Substitutions in a minibinder against a Pseudomonas DUF1330 protein

An exposed strand edge offers backbone hydrogen bonds, but a binder that pairs with it must also accommodate the side chains alongside. This site on a DUF1330 domain-containing protein from Pseudomonas posed that problem at two strands, with nonpolar and charged residues lying close together. All structures and binding effects described here were predicted by computation, and none was measured.

Target sequence: MHLIEIFLPLNTNDGTPQPVELFRRVREQLAEQFGGVTAFTRNPAKGISLLEGNERSEDDIIVYEVMVEAVDRLWWQSYKRDLEERFHQEKILIRAAAVKIIS

Starting minibinder, 88 residues: MEELEKEILELIKKKVKNLDDALEVLREIAEIAAKSKSVKTAFLIAFPTNLPPDENEAIDDDNGENVRILSFNLEPGIQIRVAIFPRQ

In the starting model, the binder's first strand paired with target K46, I48 and L50, while its second helix covered their side chains. Its second strand and the following loop paired with target I94 and A96. Each mutant was made from and compared with the template, meaning the best design so far. Substitutions always refer to binder residues.

The first mutant was E55L+D61E. Binder E55, in the second strand, had grazed target A96, A97 and A98, and loop residue D61 had grazed target Q77 and K80. The mutant ranked worse. Neither new residue held a steady contact, so these light interactions may have mattered, though the two effects could not be separated.

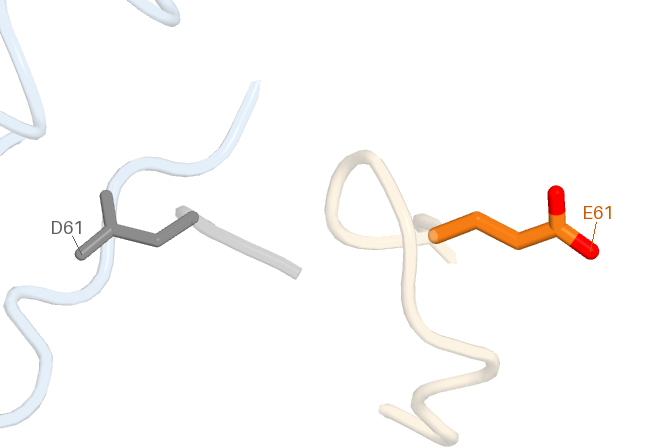
D61E with the old binder laid onto the new pose, the old side chain gray and the new orange; target residues, blue in close-ups, are here too distant to be drawn. Throughout, dashed lines are the polar contacts of just the one model drawn; a bond that most other predictions lack is treated as absent in the text.

A30L+L44I enlarged a second-helix alanine that lightly touched target I48, L50 and R56, and altered a first-strand leucine paired with target I48. Predicted binding was about the same. Binder L30 rested against target I48, S49, L50 and R56, and I44 kept the pairing. Binder L23 and A42 lost their packing, however, which suggested a trade of contacts.

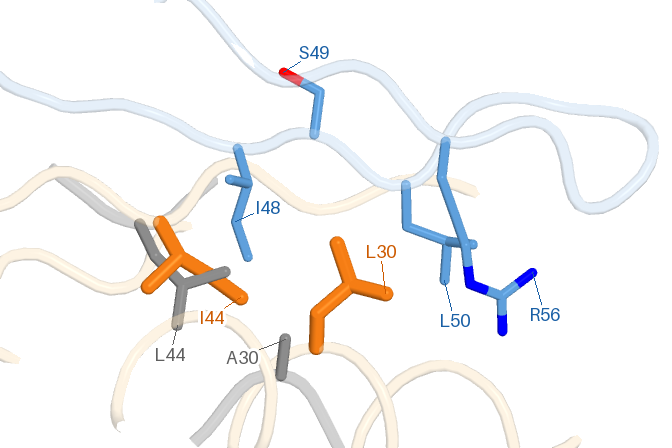
A30L+L44I beside target I48, S49, L50 and R56.

E57Y replaced a second-strand glutamate that formed a salt bridge with target R73 and a backbone hydrogen bond with target A96. The result was a predicted loss. Tyrosine made no steady contact, so the charge pair had probably helped hold this stretch of backbone against the target.

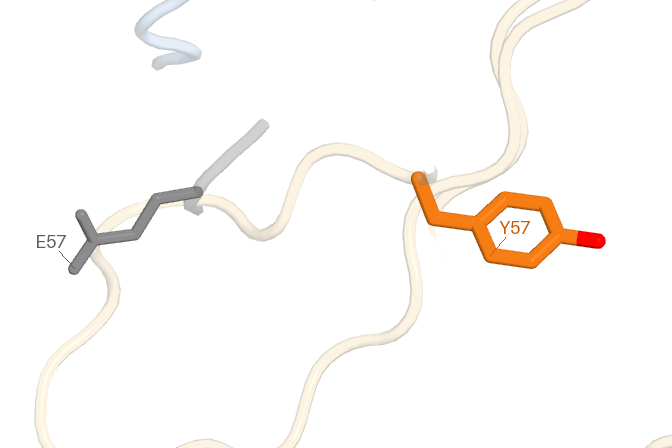
E57Y with the old binder laid onto the new pose and no target residue near enough to be drawn.

L23E put an acid in the second helix, where leucine had leaned on target I48. It ranked far worse, and the binder could no longer be placed reliably on the target. A likely cause was the cost of bringing a negative charge against a nonpolar patch, with target E58 also nearby.

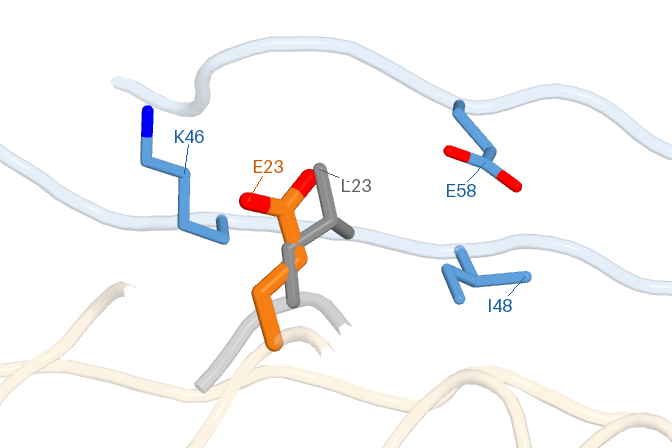
L23E with target K46, I48 and E58.

R81L changed a fourth-strand arginine that formed a salt bridge with target E5 and lay against the like-charged target R95. The substitution was predicted to boost binding, and this mutant became the template. Leucine packed against target F7, L93 and R95, binder F47 reached target E5 and F7, and binder E55 gained a backbone hydrogen bond with target A98. Relief of repulsion and better nonpolar packing apparently outweighed the lost salt bridge.

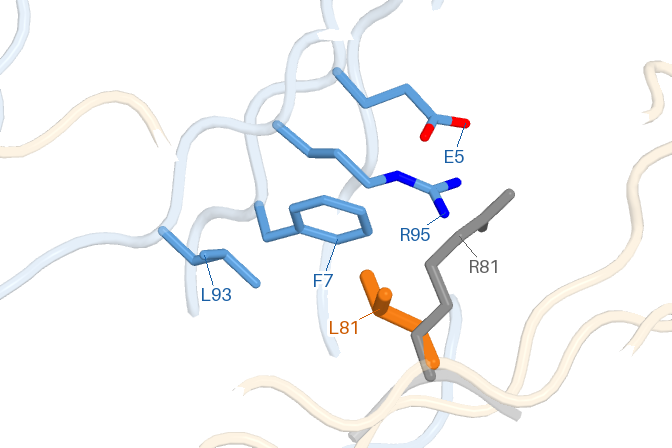
R81L among target E5, F7, L93 and R95.

On the R81L template, L26A shortened a second-helix leucine that covered target I48. The mutant was expected to be a weaker binder. Alanine scarcely reached that isoleucine and probably left its nonpolar surface less well buried.

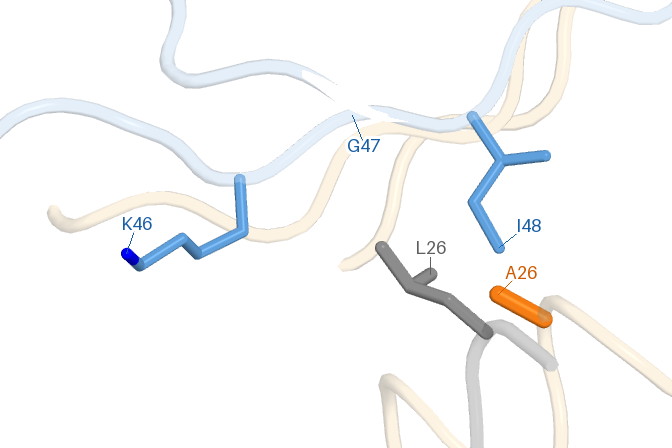
L26A facing target K46, G47 and I48.

L26A+L81F combined the same shortening over target I48 with an aromatic ring in place of the leucine touching target F7, L93 and R95. It ranked worse. Phenylalanine kept those partners, while alanine again made little contact. Since L26A alone had been a predicted loss, the result said little about phenylalanine except that it did not compensate.

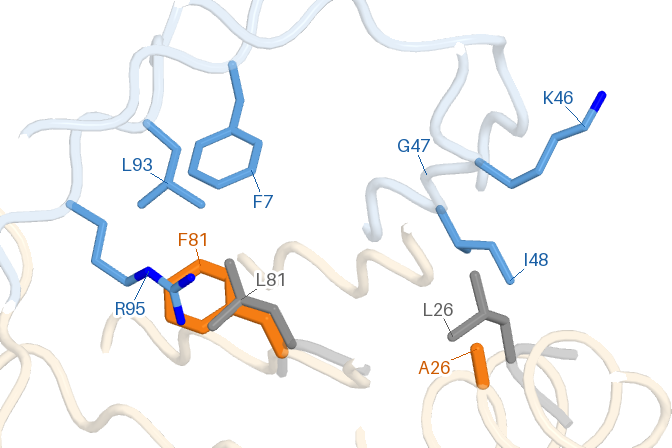
L26A+L81F with target F7, K46, G47, I48, L93 and R95.

L51I exchanged a loop leucine, which had no steady target contact, for its isomer. The ranking was essentially unchanged. Isoleucine only brushed target V99, probably too lightly for its different branching to matter.

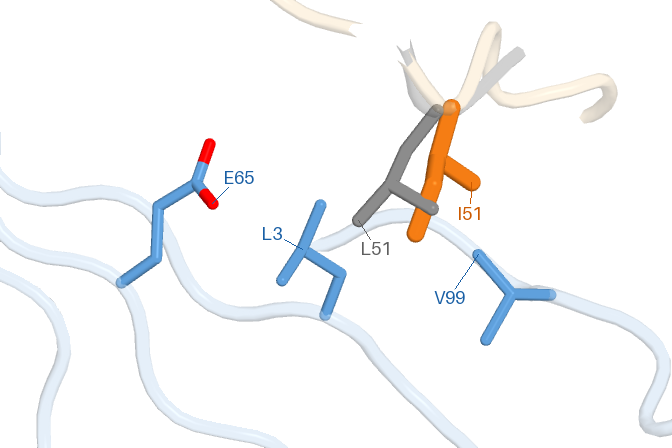
L51I near target L3, E65 and V99.

I45Y enlarged a first-strand residue that sat against target F7. The mutant ranked level with the template and was not carried forward. Tyrosine touched target F7, G47, I61 and L93, and binder F43, F47 and F85 also gained contacts. There seemed to be room for a ring, but the contacts did not explain why the extra packing brought no advantage.

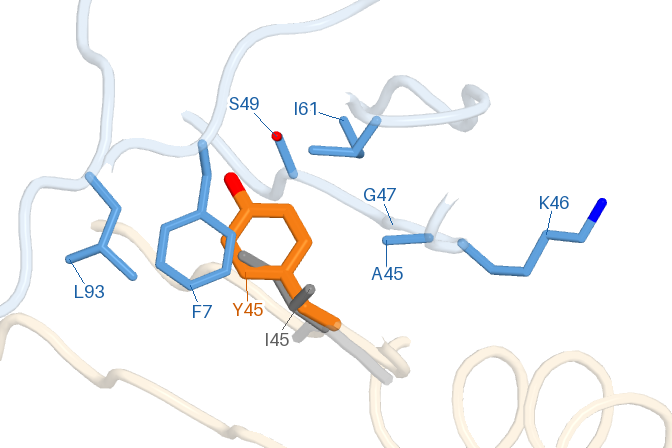
I45Y surrounded by target residues including F7, G47, I61 and L93.

R27M+N56T altered a second-helix arginine that lay on target I48 and paired with target E58, along with a second-strand asparagine hydrogen-bonded to target R95. Together they were predicted to diminish binding. Methionine still touched target I48 and threonine packed against target R95 and A97, but both polar links were gone, as was the salt bridge from binder E31 to target R56. Packing seemed a poor replacement, though neither substitution was tested alone.

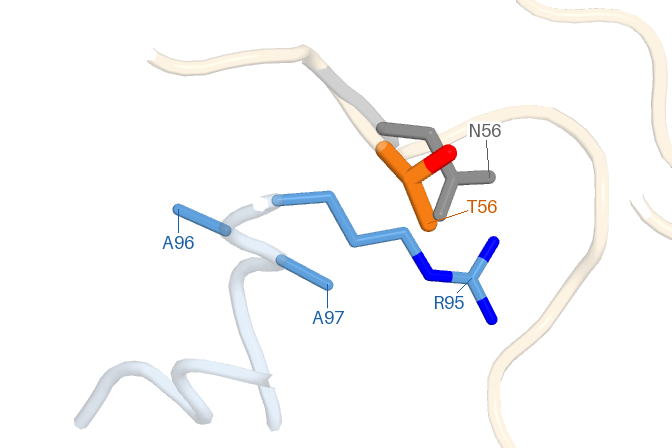
N56T alongside target R95, A96 and A97.

N63D placed a charge on a loop residue that had hydrogen-bonded to target Q77. There was no clear change in predicted binding. Aspartate had no lasting target contact, which suggested that the original bond contributed little.

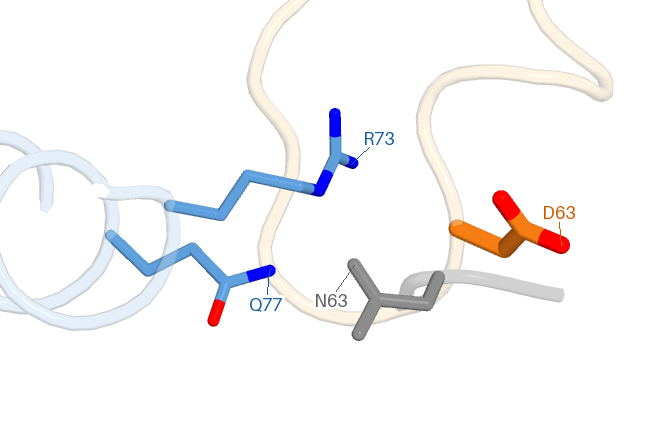
N63D with target R73 and Q77.

A42Q+P52V changed a first-strand alanine that both paired with and packed against target L50, and a loop proline that grazed target V99. This mutant was inferior by the score. Glutamine kept the backbone bond but lost the packing, and valine made no steady contact. A long polar side chain may have fitted poorly beside target L50, although removing proline could also have loosened the loop.

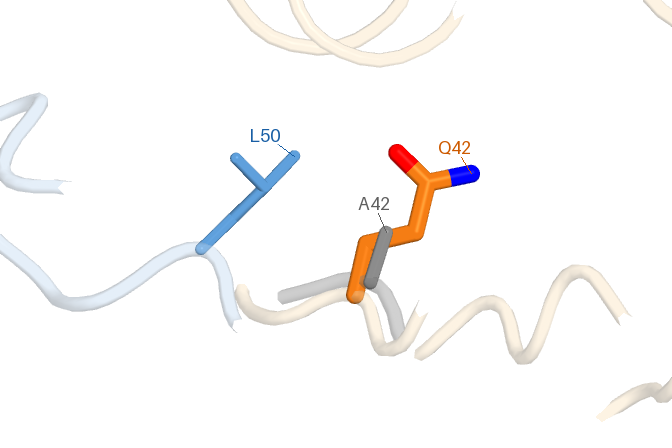
A42Q next to target L50.

R27H+I59Q replaced the arginine touching target I48 and E58, and a loop isoleucine that nestled among target W76, Q77, I94 and A96 while making a backbone bond to I94. A predicted loss followed. Histidine stayed on target I48 and hydrogen-bonded to target R56 and E58 in place of the salt bridge, whereas glutamine kept none of the isoleucine's contacts. Losing that nonpolar anchor was a plausible cause, but the histidine may have contributed.

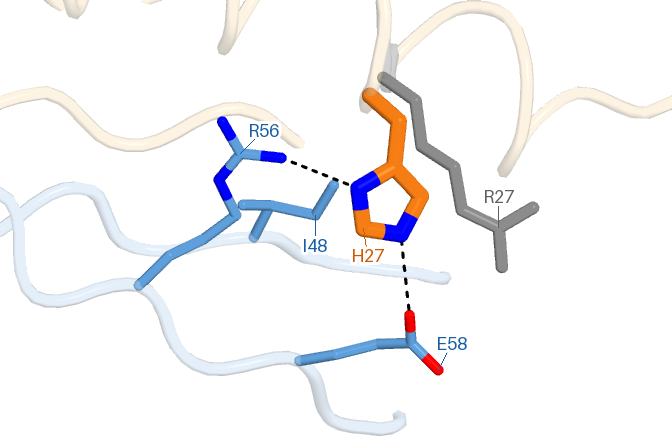
R27H with target I48, R56 and E58.

K40F+F85Y changed a first-strand lysine resting on target E52 and a fourth-strand phenylalanine resting on target K91. The pair ranked worse. Tyrosine preserved the contact with target K91, while the new phenylalanine hardly reached target E52. Lysine probably suited that acidic neighbour better, though a cost from the tyrosine hydroxyl could not be excluded.

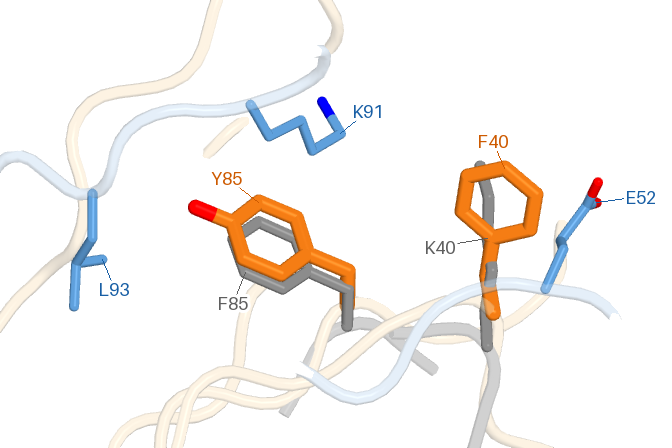
K40F+F85Y beside target E52, K91 and L93.

A46M lengthened a first-strand residue whose backbone paired with target K46. The predicted effect was neutral. Methionine kept the bond and added packing against that lysine, while binder L26 lost its contact with target I48, so the changes may have cancelled.

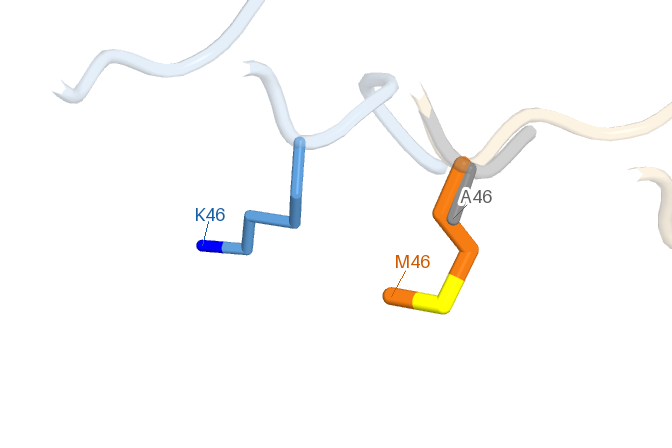
A46M opposite target K46.

A58D+S71D introduced two acids. Binder A58, in the second strand, had lightly touched target R73, L93 and I94, and binder S71, in the third, had brushed target R95. The mutant was expected to bind more weakly. Binder D71 formed a salt bridge with target R95, but binder N56 lost its hold on that arginine, and binder D58 only grazed target R73. Competition for the arginine, or a charge beside nonpolar target L93, could have accounted for the result.

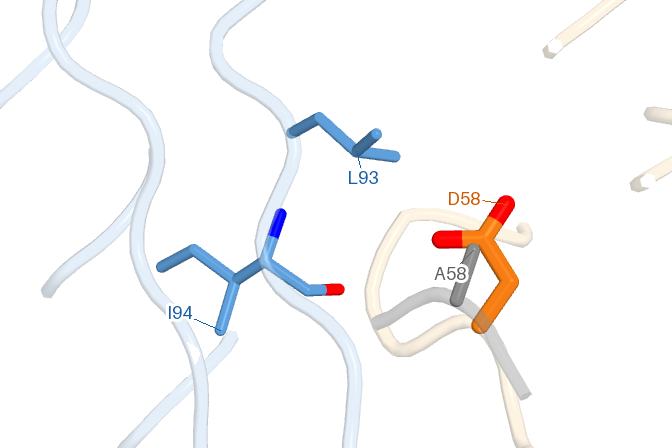
A58D near target L93 and I94.

A42S added a hydroxyl to the alanine that paired with and packed against target L50. It was predicted to diminish binding. Serine, like glutamine earlier, retained the backbone bond and lost the packing. With no other contact changing, this pointed to a preference for a nonpolar side chain here.

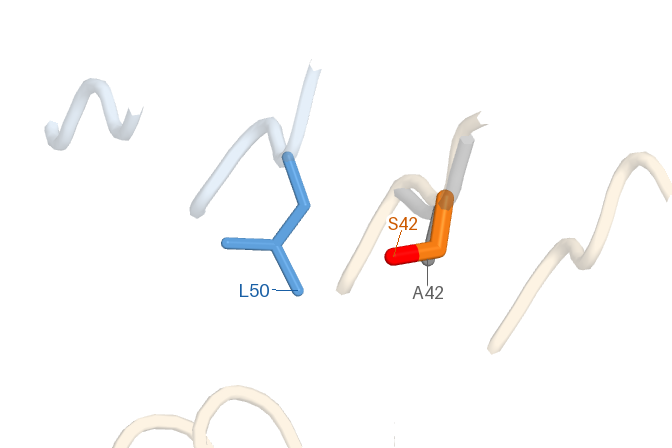
A42S beside target L50.

L26K+P52I replaced the helix leucine over target I48 and the loop proline near target V99. It ranked worse than the template. Lysine still reached target I48, but isoleucine had no steady contact, and the salt bridges from binder R27 and E31 to target E58 and R56 disappeared. The added charge may have unsettled the helix's position, although the proline substitution was not isolated.

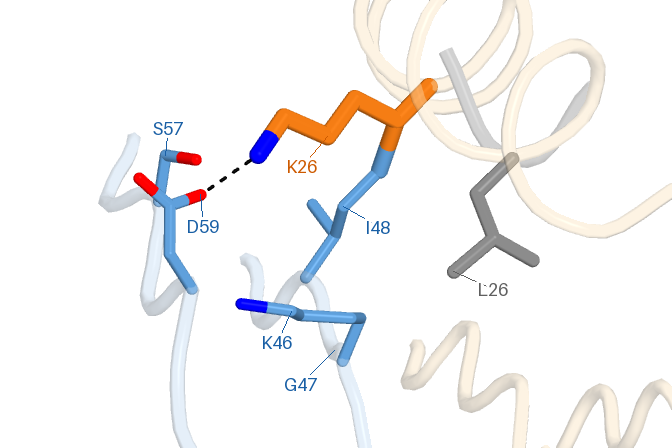
L26K with target K46, G47, I48, S57 and D59.

P48Y+A58V changed a first-strand proline that brushed target N43 and the second-strand alanine in light contact with target R73, L93 and I94. The outcome was a predicted gain, and the mutant became the template. Tyrosine packed against target N43 and valine against target L93, while binder L19, L23 and T41 picked up contacts with target K46, I48 and L51, respectively. Both larger side chains seemed to firm up marginal contacts, but neither could be credited alone.

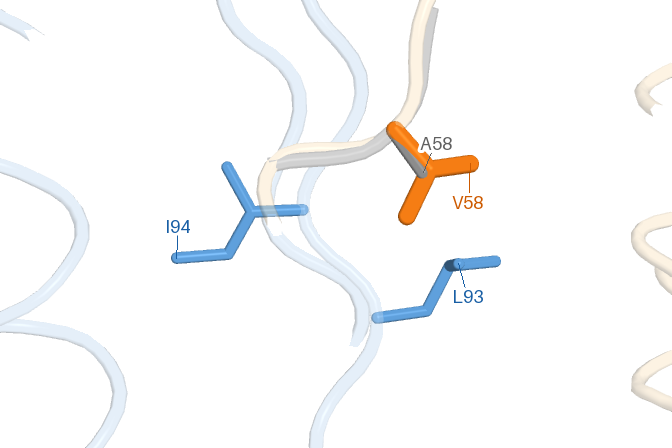
A58V alongside target L93 and I94.

The best design overall was P48Y+A58V+R81L. It ranked far better than the start and had a confidently predicted interface.

Final sequence: MEELEKEILELIKKKVKNLDDALEVLREIAEIAAKSKSVKTAFLIAFYTNLPPDENEVIDDDNGENVRILSFNLEPGIQILVAIFPRQ

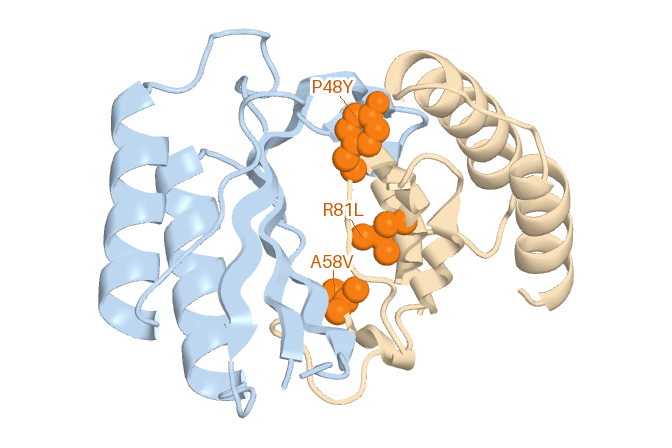
The whole final complex, with the target pale blue, the binder pale orange and the side chains that differ from the start as orange spheres.

Taken together, the predictions favored a binder that paired with both target strands and covered the adjoining nonpolar surface. On one side this meant binder L23 and L26 over target I48, and a small nonpolar A42 against target L50. On the other it meant leucine at binder position 81 against target F7 and R95 and, on the evidence of a double mutant, binder I59 against target W76 and I94. Binder Y48 and V58 were favored as a pair.

The predictions also favored keeping complementary polar groups around this packing, most clearly binder E57 opposite target R73, and less certainly binder R27, N56 and K40 opposite target E58, R95 and E52. They disfavored an acid at binder position 23, a shortened side chain at 26, a polar one at 42, and arginine at 81 next to target R95. Extra bulk at binder positions 30, 45 and 46 was tolerated without a predicted gain, so matching the local chemistry appeared to matter more than simply adding contacts.